Antibody replacements against a bacterial plasmid stabilization protein

The starting design was an antibody Fv directed at a bacterial plasmid stabilization protein. All structures and binding outcomes here came from computer prediction, and none was measured experimentally.

Target sequence: MSVRYTPRARRHLDGIAAFISAHNEEAARRVGVRIRETIELLAEFPRMGHKGTVSHTLEMVVPGLPFIVVYRVDSNGGQENLIVLGIYHCAQLRPAKSQ

Starting design: VH: EVQLVQSGPELKKPGASVKVSCKASGYTFTDSIMNWVRQAPGQGLEWMGWIYPGNGETTYADDFKGRFVFSLDTSVSTAYLQISSLKAEDTAVYYCERLKGVSNWGQGTLVTVSS VL: DIQVTQSPSSLSASVGDRVTITCITSTDVLGLFNWYQQKPGKVPKLLISGVTKLQPGVPSRFSGSGSGTDFTLTISSLQPEDVATYYCLQAFSLPSTFGQGTKVEIK

Here is the predicted structure of the unmutated complex.
């Protein structure tokens, strides 16, 4: 199954990479590998993720990291594609605290 | 030489708003993350969140979601922190920090909220 | 949230003494761990990033060590100009968390 990224998902990846590499280049490399491996696994087993909070989306926590891949599976001309919609830090999906 | 120059001190009443500026020079503004850090008088450092000028993505610490908004004007290499509905506990020095392996700090902006 | 416990909260030592400051995180932070120095009346300054990487211009008497959840800043021979408050930061889990700080003074 081919993997495609939305512009939003690409921006999320770029931001994550910039933030982590600003602190630790080796850590940024390892995180990048683990995210990629998780997406590759989802391309083989797309139903591993949990039903997302948005209709027709699935979510998968990146093992050992505080990141969630949000994705869907599209059929396009009889070919299934994994569409990565976003990559979020788990804290970004938490509600705001009372001010 | 890398410089982050912040706007001057502010004296505000509860309920008002403030916008702190952080003007960057000496590097490519879009290449580095910008952290915001708060320090209440006599207290330690508190991480507020970051903004990536390369694409505008933001992340806020939980205590800073809502009333605190990071923004940019890339045409003048400037980051902004806006605080609405100011409370007395918002009295602090607010720092911007550029980080890309190397760290540079603004001089800090004292915001005083007096009841 | 990840808790960061920094110790001691303050210390007083003589010039030439070896000084050790410790931070313990509640979870593994994957080496996303920094040390900062703030001299009295000055802005904070990053000393060490990525657990062990000295920033440009930081004297070699400063070193960082640790892994997983236990991290240490060492000043091998304390100098008068090292009087400051030192903070650790974990940047792995959001929100990033500073330790409470360690105020270092000369006897």

Residues are numbered sequentially along each chain, and antibody residues are labelled VH or VL. The Fv sat mainly on a helical stretch of the target. VH Ile33, Trp47, Trp50, Tyr52 and Leu99 covered target Gly15, Ala18, Phe19, Ala22 and His23, while VH Asn55 and Glu57 held target Arg11. VL Leu32 and Ala91 lay against the same stretch, and VL Phe92 and Leu94 reached target Pro66 and His89. Each design was made from the best so far, the incumbent, and compared with it.

Design 1. Isoleucine in place of VL Leu30 left predicted affinity about the same. In CDR-L1, the leucine had only grazed target Ala27, Arg30 and Leu65. The isoleucine made a backbone hydrogen bond to target Arg30, but this brought no evident benefit, and the starting design remained the incumbent.

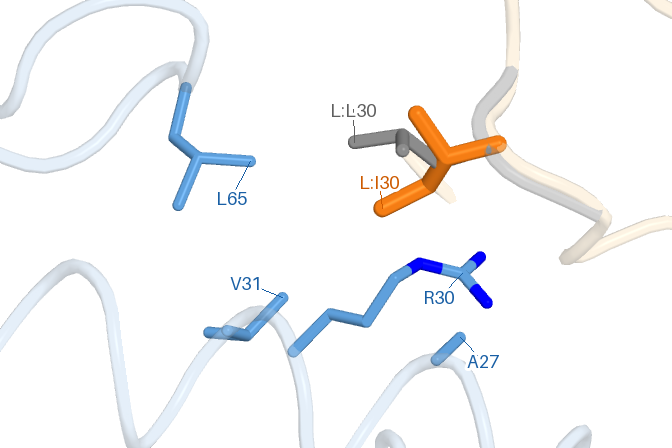
Isoleucine (orange) in place of VL Leu30 (gray), with target Ala27, Arg30, Val31 and Leu65 in blue. Here and below, any dashes link polar atoms that lie close in one sampled model; a bond that most other predictions lack is treated as absent in the text.

Design 2. Aspartate in place of VH Asn55, with alanine in place of VH Gly101, was predicted to diminish binding sharply. Asn55 in CDR-H2 had hydrogen-bonded to the backbone of target Arg11, and Gly101 in CDR-H3 had bonded backbone to backbone with target Ala22. The model could not place the new Fv reliably. Aspartate lacks the amide donor of asparagine and alanine restricts the backbone, so either might have contributed. Both were dropped.

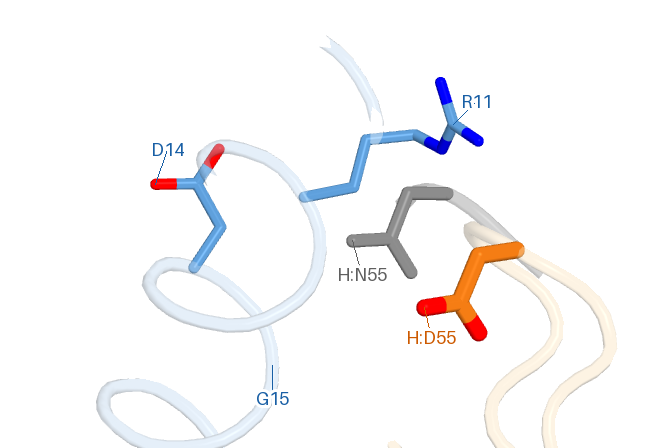
Aspartate in place of VH Asn55, near target Arg11, Asp14 and Gly15.

Design 3. With asparagine in place of VH Tyr52, the Fv was far less likely to bind, by the model. The CDR-H2 tyrosine had rested on target Ala18, and without it no dependable arrangement emerged. A short polar side chain probably could not cover that nonpolar spot as a ring did. Tyrosine stayed.

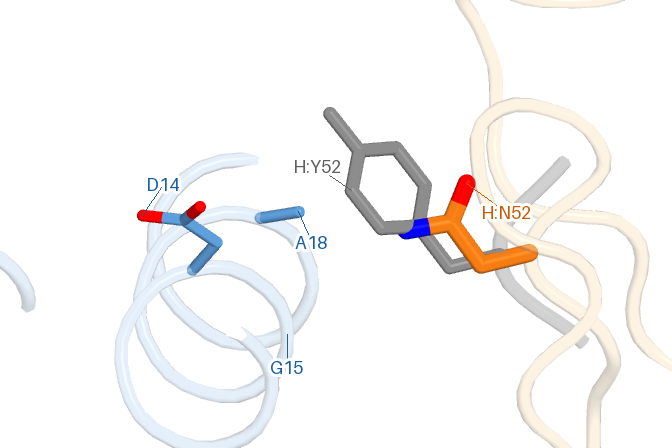
Asparagine in place of VH Tyr52, near target Asp14, Gly15 and Ala18.

Design 4. Glutamine in place of VH Ile33 was predicted to impair binding. From CDR-H1, the isoleucine had pressed against target Ala18, Phe19 and Ala22, whereas the glutamine design had no trustworthy placement. Those target side chains offer an amide no hydrogen-bond partner, which may explain the loss. The incumbent stood.

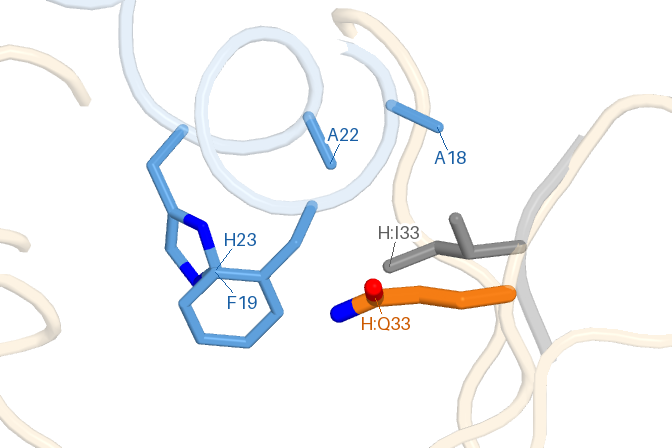
Glutamine in place of VH Ile33, near target Ala18, Phe19, Ala22 and His23.

Design 5. Valine in place of VL Ser96 was predicted to boost binding. The CDR-L3 serine had scarcely reached target Phe19, while valine settled against it. Exchanging a hydroxyl for a branched hydrocarbon likely gave the ring a more complete nonpolar enclosure. This design became the incumbent.

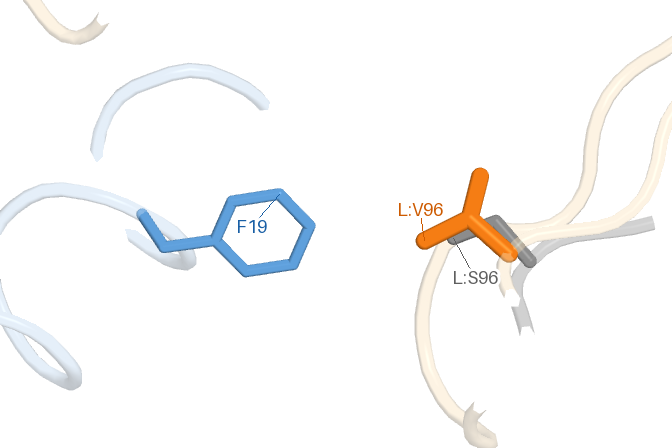
Valine in place of VL Ser96, beside target Phe19.

Design 6. With isoleucine in place of both VL Leu30 and VL Leu94, predicted affinity was higher. Ile30 again made its backbone hydrogen bond to target Arg30. In CDR-L3, Ile94 preserved the backbone bond and packing with target His89 but gave up contact with target Gln92. VL Leu32 also gained contact with target Ala27 and lost it with His23. The hydrocarbon side chains may simply have fitted better. Ile30 had been neutral earlier, but Ile94 was never tried alone, so the gain belonged to the pair. Both were carried forward.

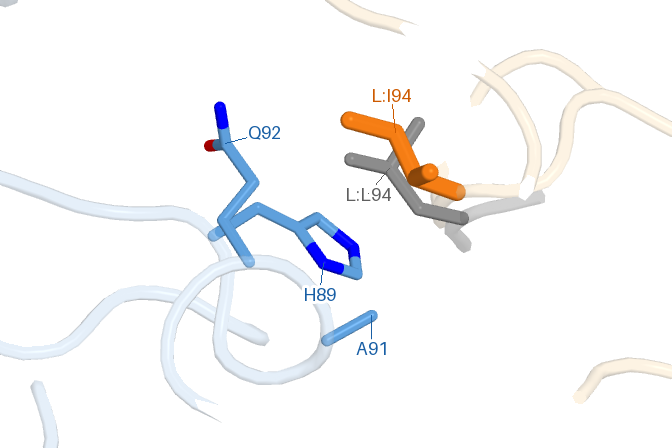
Isoleucine in place of VL Leu94, near target His89, Ala91 and Gln92.

Design 7. Serine in place of VL Ile30, together with valine in place of VL Gly31, was predicted to be damaging. Serine made no lasting target contact, and valine only brushed target Asn24, to which the glycine backbone had been hydrogen-bonded. VL Leu32 lost its packing on target Ile20, and VL Ala91 on Phe19. The VL side seemed to have loosened, despite a new salt bridge from VL Asp1 to target Arg94. Neither replacement was kept.

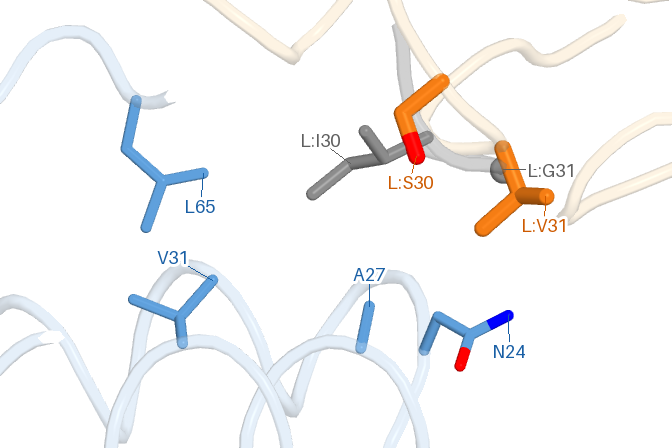
Serine and valine in place of VL Ile30 and Gly31, near target Asn24, Ala27, Val31 and Leu65.

Design 8. Predicted affinity was lower with tyrosine in place of VH Asn55. The ring still lay against target Arg11, and the tyrosine also packed against and hydrogen-bonded to target Asp14. Elsewhere, VH Ile33 reached target Ala22 and VH Thr59 bonded to Gln92. However, the bond to the Arg11 backbone was gone, and it may have mattered more than these additions. Asparagine was retained.

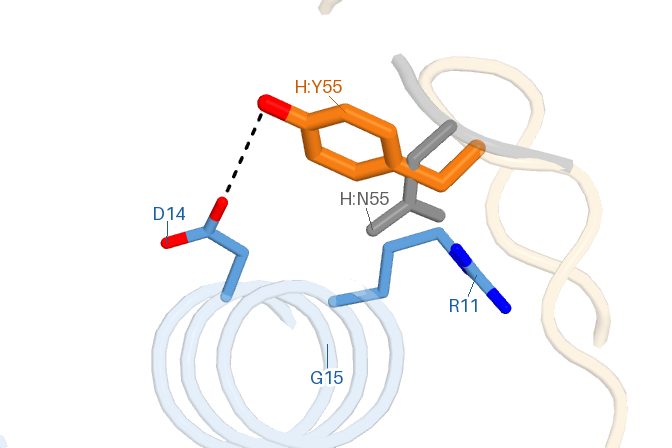
Tyrosine in place of VH Asn55, near target Arg11, Asp14 and Gly15.

Design 9. Threonine in place of VL Ile30 made the Fv less likely to bind, by the model. The backbone bond to target Arg30 survived, and the salt bridge between VL Asp1 and target Arg94 reappeared, so the contacts did not explain the decline. Since leucine and isoleucine had performed alike, this position may prefer a larger nonpolar side chain. Isoleucine stayed.

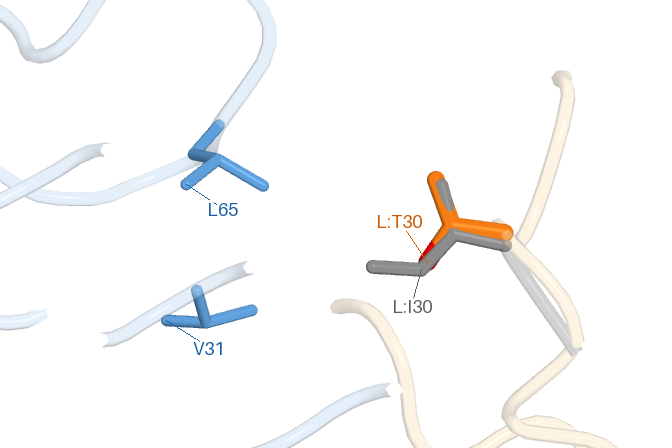
Threonine in place of VL Ile30, near target Val31 and Leu65.

Design 10. Valine in place of VH Ile33 was predicted to diminish binding. Both residues touched target Ala18 and Phe19, so no lost contact accounted for this. Valine is one carbon smaller and perhaps filled the space less snugly. Together with the glutamine result, this suggested that both size and nonpolar character counted here. The incumbent was unchanged.

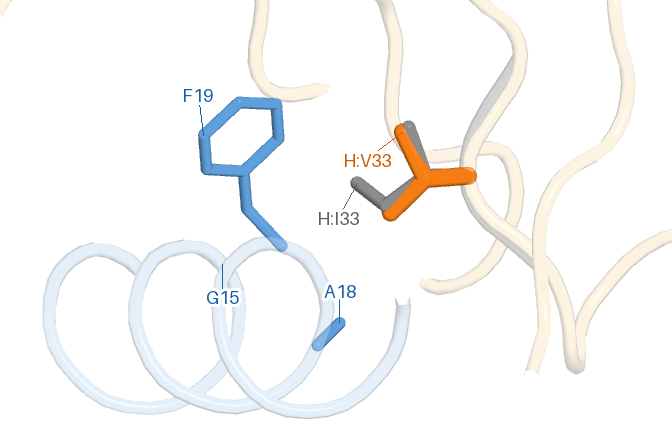
Valine in place of VH Ile33, near target Gly15, Ala18 and Phe19.

Design 11. Arginine in place of VH Gly101 and phenylalanine in place of VL Leu32 were together predicted to impair binding severely. The glycine had bonded to the backbone of target Ala22, and the leucine had nestled against target Ile20 and Ala27. No reliable complex was modelled. Either larger side chain could have crowded the interface, and both were discarded.

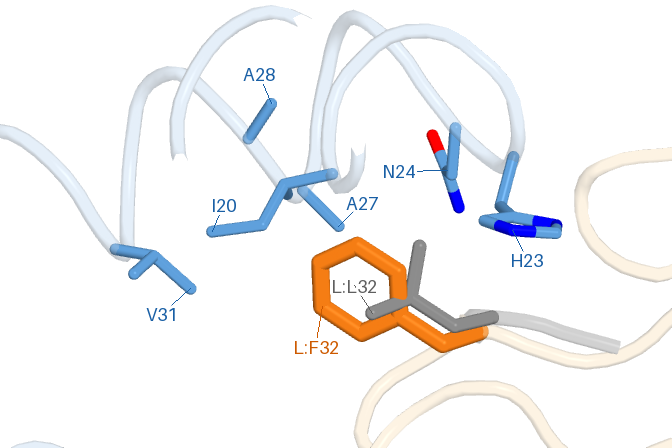
Phenylalanine in place of VL Leu32, near target Ile20, His23, Asn24 and Ala27.

Design 12. Aspartate in place of VL Asn34 was predicted to improve binding. The CDR-L1 asparagine had made only glancing contact with target His23, but aspartate formed a hydrogen bond to it. A carboxylate is a strong acceptor for a histidine ring NH, which plausibly explained the gain from so similar a shape. This design took over as the incumbent.

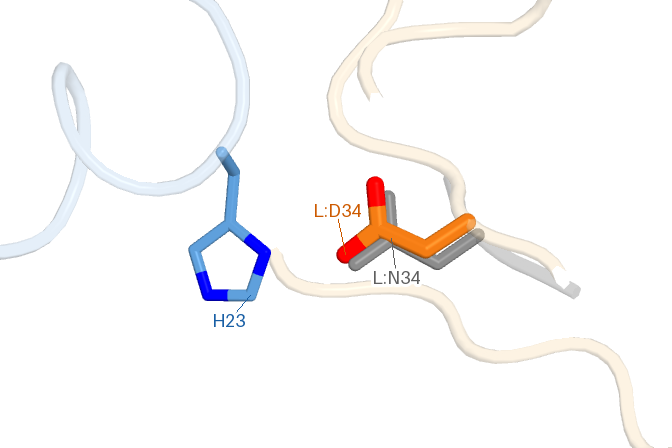
Aspartate in place of VL Asn34, beside target His23.

Design 13. Asparagine in place of VH Gly101 was predicted to be tolerated, with no clear change in binding. The backbone bond to target Ala22 gave way to light contact with target Ser21, Ala22 and Glu25. Neither glycine nor that bond therefore appeared essential, a reason not to pin the losses in designs 2 and 11 on this position alone. The incumbent kept its glycine.

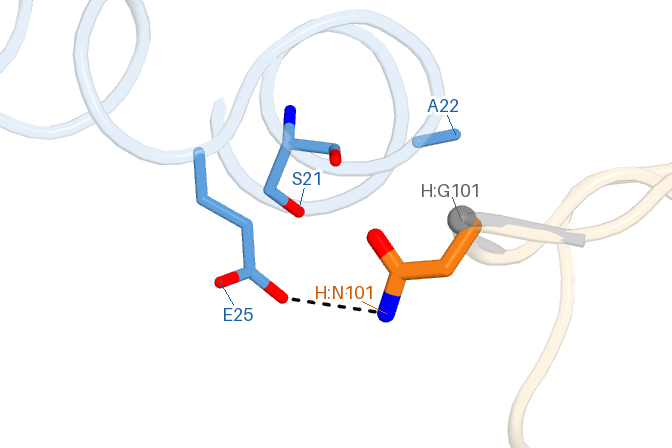
Asparagine in place of VH Gly101, near target Ser21, Ala22 and Glu25.

Design 14. For tyrosine in place of VH Asn55 combined with threonine in place of VH Val102, predicted affinity was lower. Tyrosine again traded the bond to the target Arg11 backbone for one to Asp14, while neither residue at CDR-H3 position 102 consistently touched the target. VH Tyr52 gained packing on target Gly15 as VH Trp50 lost it, and VH Glu57 no longer packed against Arg11. The resemblance to design 8 pointed to the tyrosine as the likelier cause. Neither replacement was adopted.

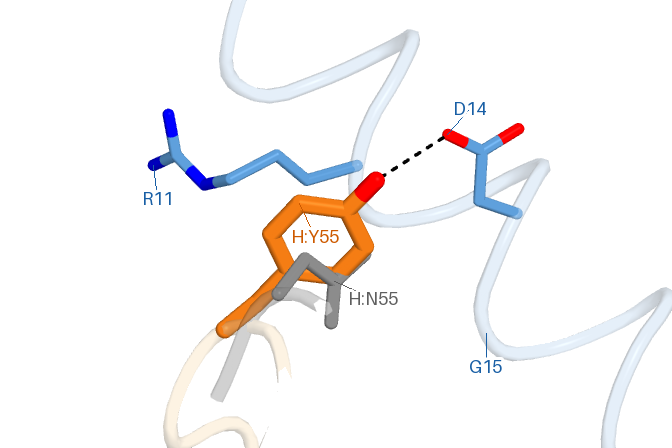
Tyrosine in place of VH Asn55, shown with target Arg11, Asp14 and Gly15.

Design 15. Tryptophan in place of VL Gly31 was predicted to be highly damaging. Glycine had offered its backbone to target Asn24, whereas the tryptophan design could not be positioned with confidence. In keeping with the valine in design 7, a bulky side chain probably obstructed this close approach. Glycine remained.

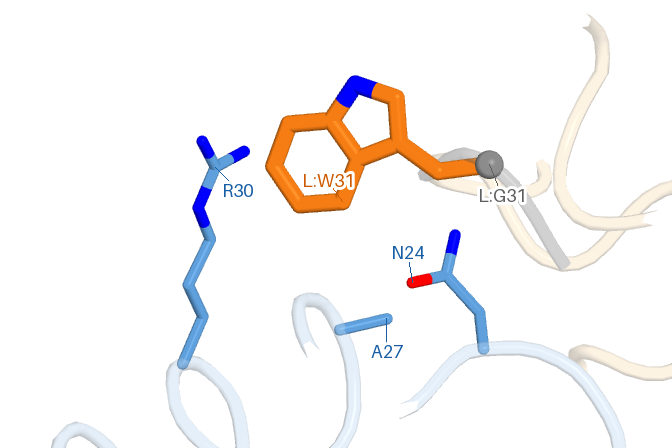
Tryptophan in place of VL Gly31, near target Asn24, Ala27 and Arg30.

Design 16. With threonine in place of both VH Tyr52 and VL Asp34, the model rated the Fv much less likely to bind. Thr52 lost the contact with target Ala18, and Thr34 only skimmed target His23. VH Trp50 and Asn55 also lost their packing on target Gly15 and Arg11, respectively, although VH Ile33 gained Ala22. Earlier designs had supported both the ring and the carboxylate, so each loss may have contributed. The incumbent held.

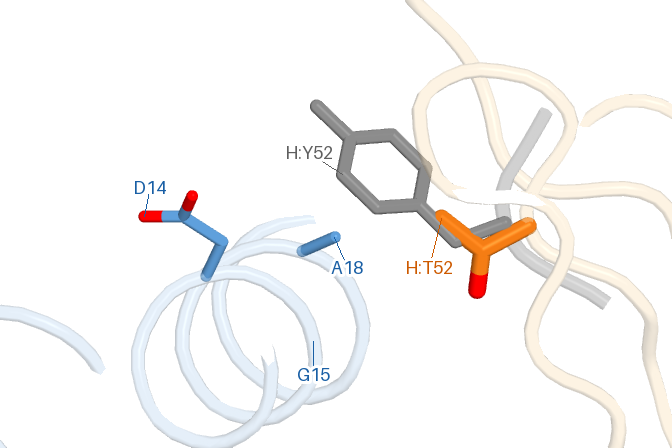
Threonine in place of VH Tyr52, near target Asp14, Gly15 and Ala18.

The best design overall was design 12, which carried VL Ile30, Asp34, Ile94 and Val96 with the original VH. Its predicted binding was far better than that of the start, although the modelled interface was only moderately confident.

Final design: VH: EVQLVQSGPELKKPGASVKVSCKASGYTFTDSIMNWVRQAPGQGLEWMGWIYPGNGETTYADDFKGRFVFSLDTSVSTAYLQISSLKAEDTAVYYCERLKGVSNWGQGTLVTVSS VL: DIQVTQSPSSLSASVGDRVTITCITSTDVIGLFDWYQQKPGKVPKLLISGVTKLQPGVPSRFSGSGSGTDFTLTISSLQPEDVATYYCLQAFSIPVTFGQGTKVEIK

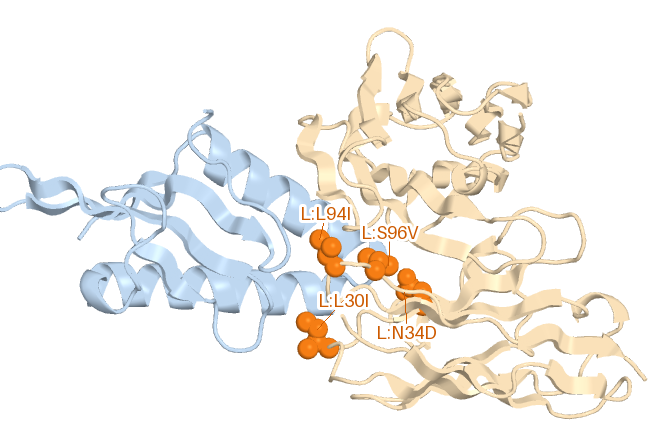
The final complex, with the target in pale blue, the Fv in pale orange and the side chains that differ from the start as orange spheres.

Against this target, the predictions favored nonpolar cover over target Ala18 and Phe19: isoleucine at VH 33, the tyrosine ring at VH 52 and valine at VL 96, alongside the untested VH Trp50. They favored well-placed polar partners nearby, with VL Asp34 for target His23 and VH Asn55 for the backbone of target Arg11, whose charge was met by VH Glu57. Glycine suited VL 31 next to target Asn24, and isoleucines at VL 30 and 94 were favored as a pair. The predictions argued against smaller or polar side chains at VH 33, VH 52 and VL 30, bulk at VL 31, and tyrosine at VH 55, even when it added contacts.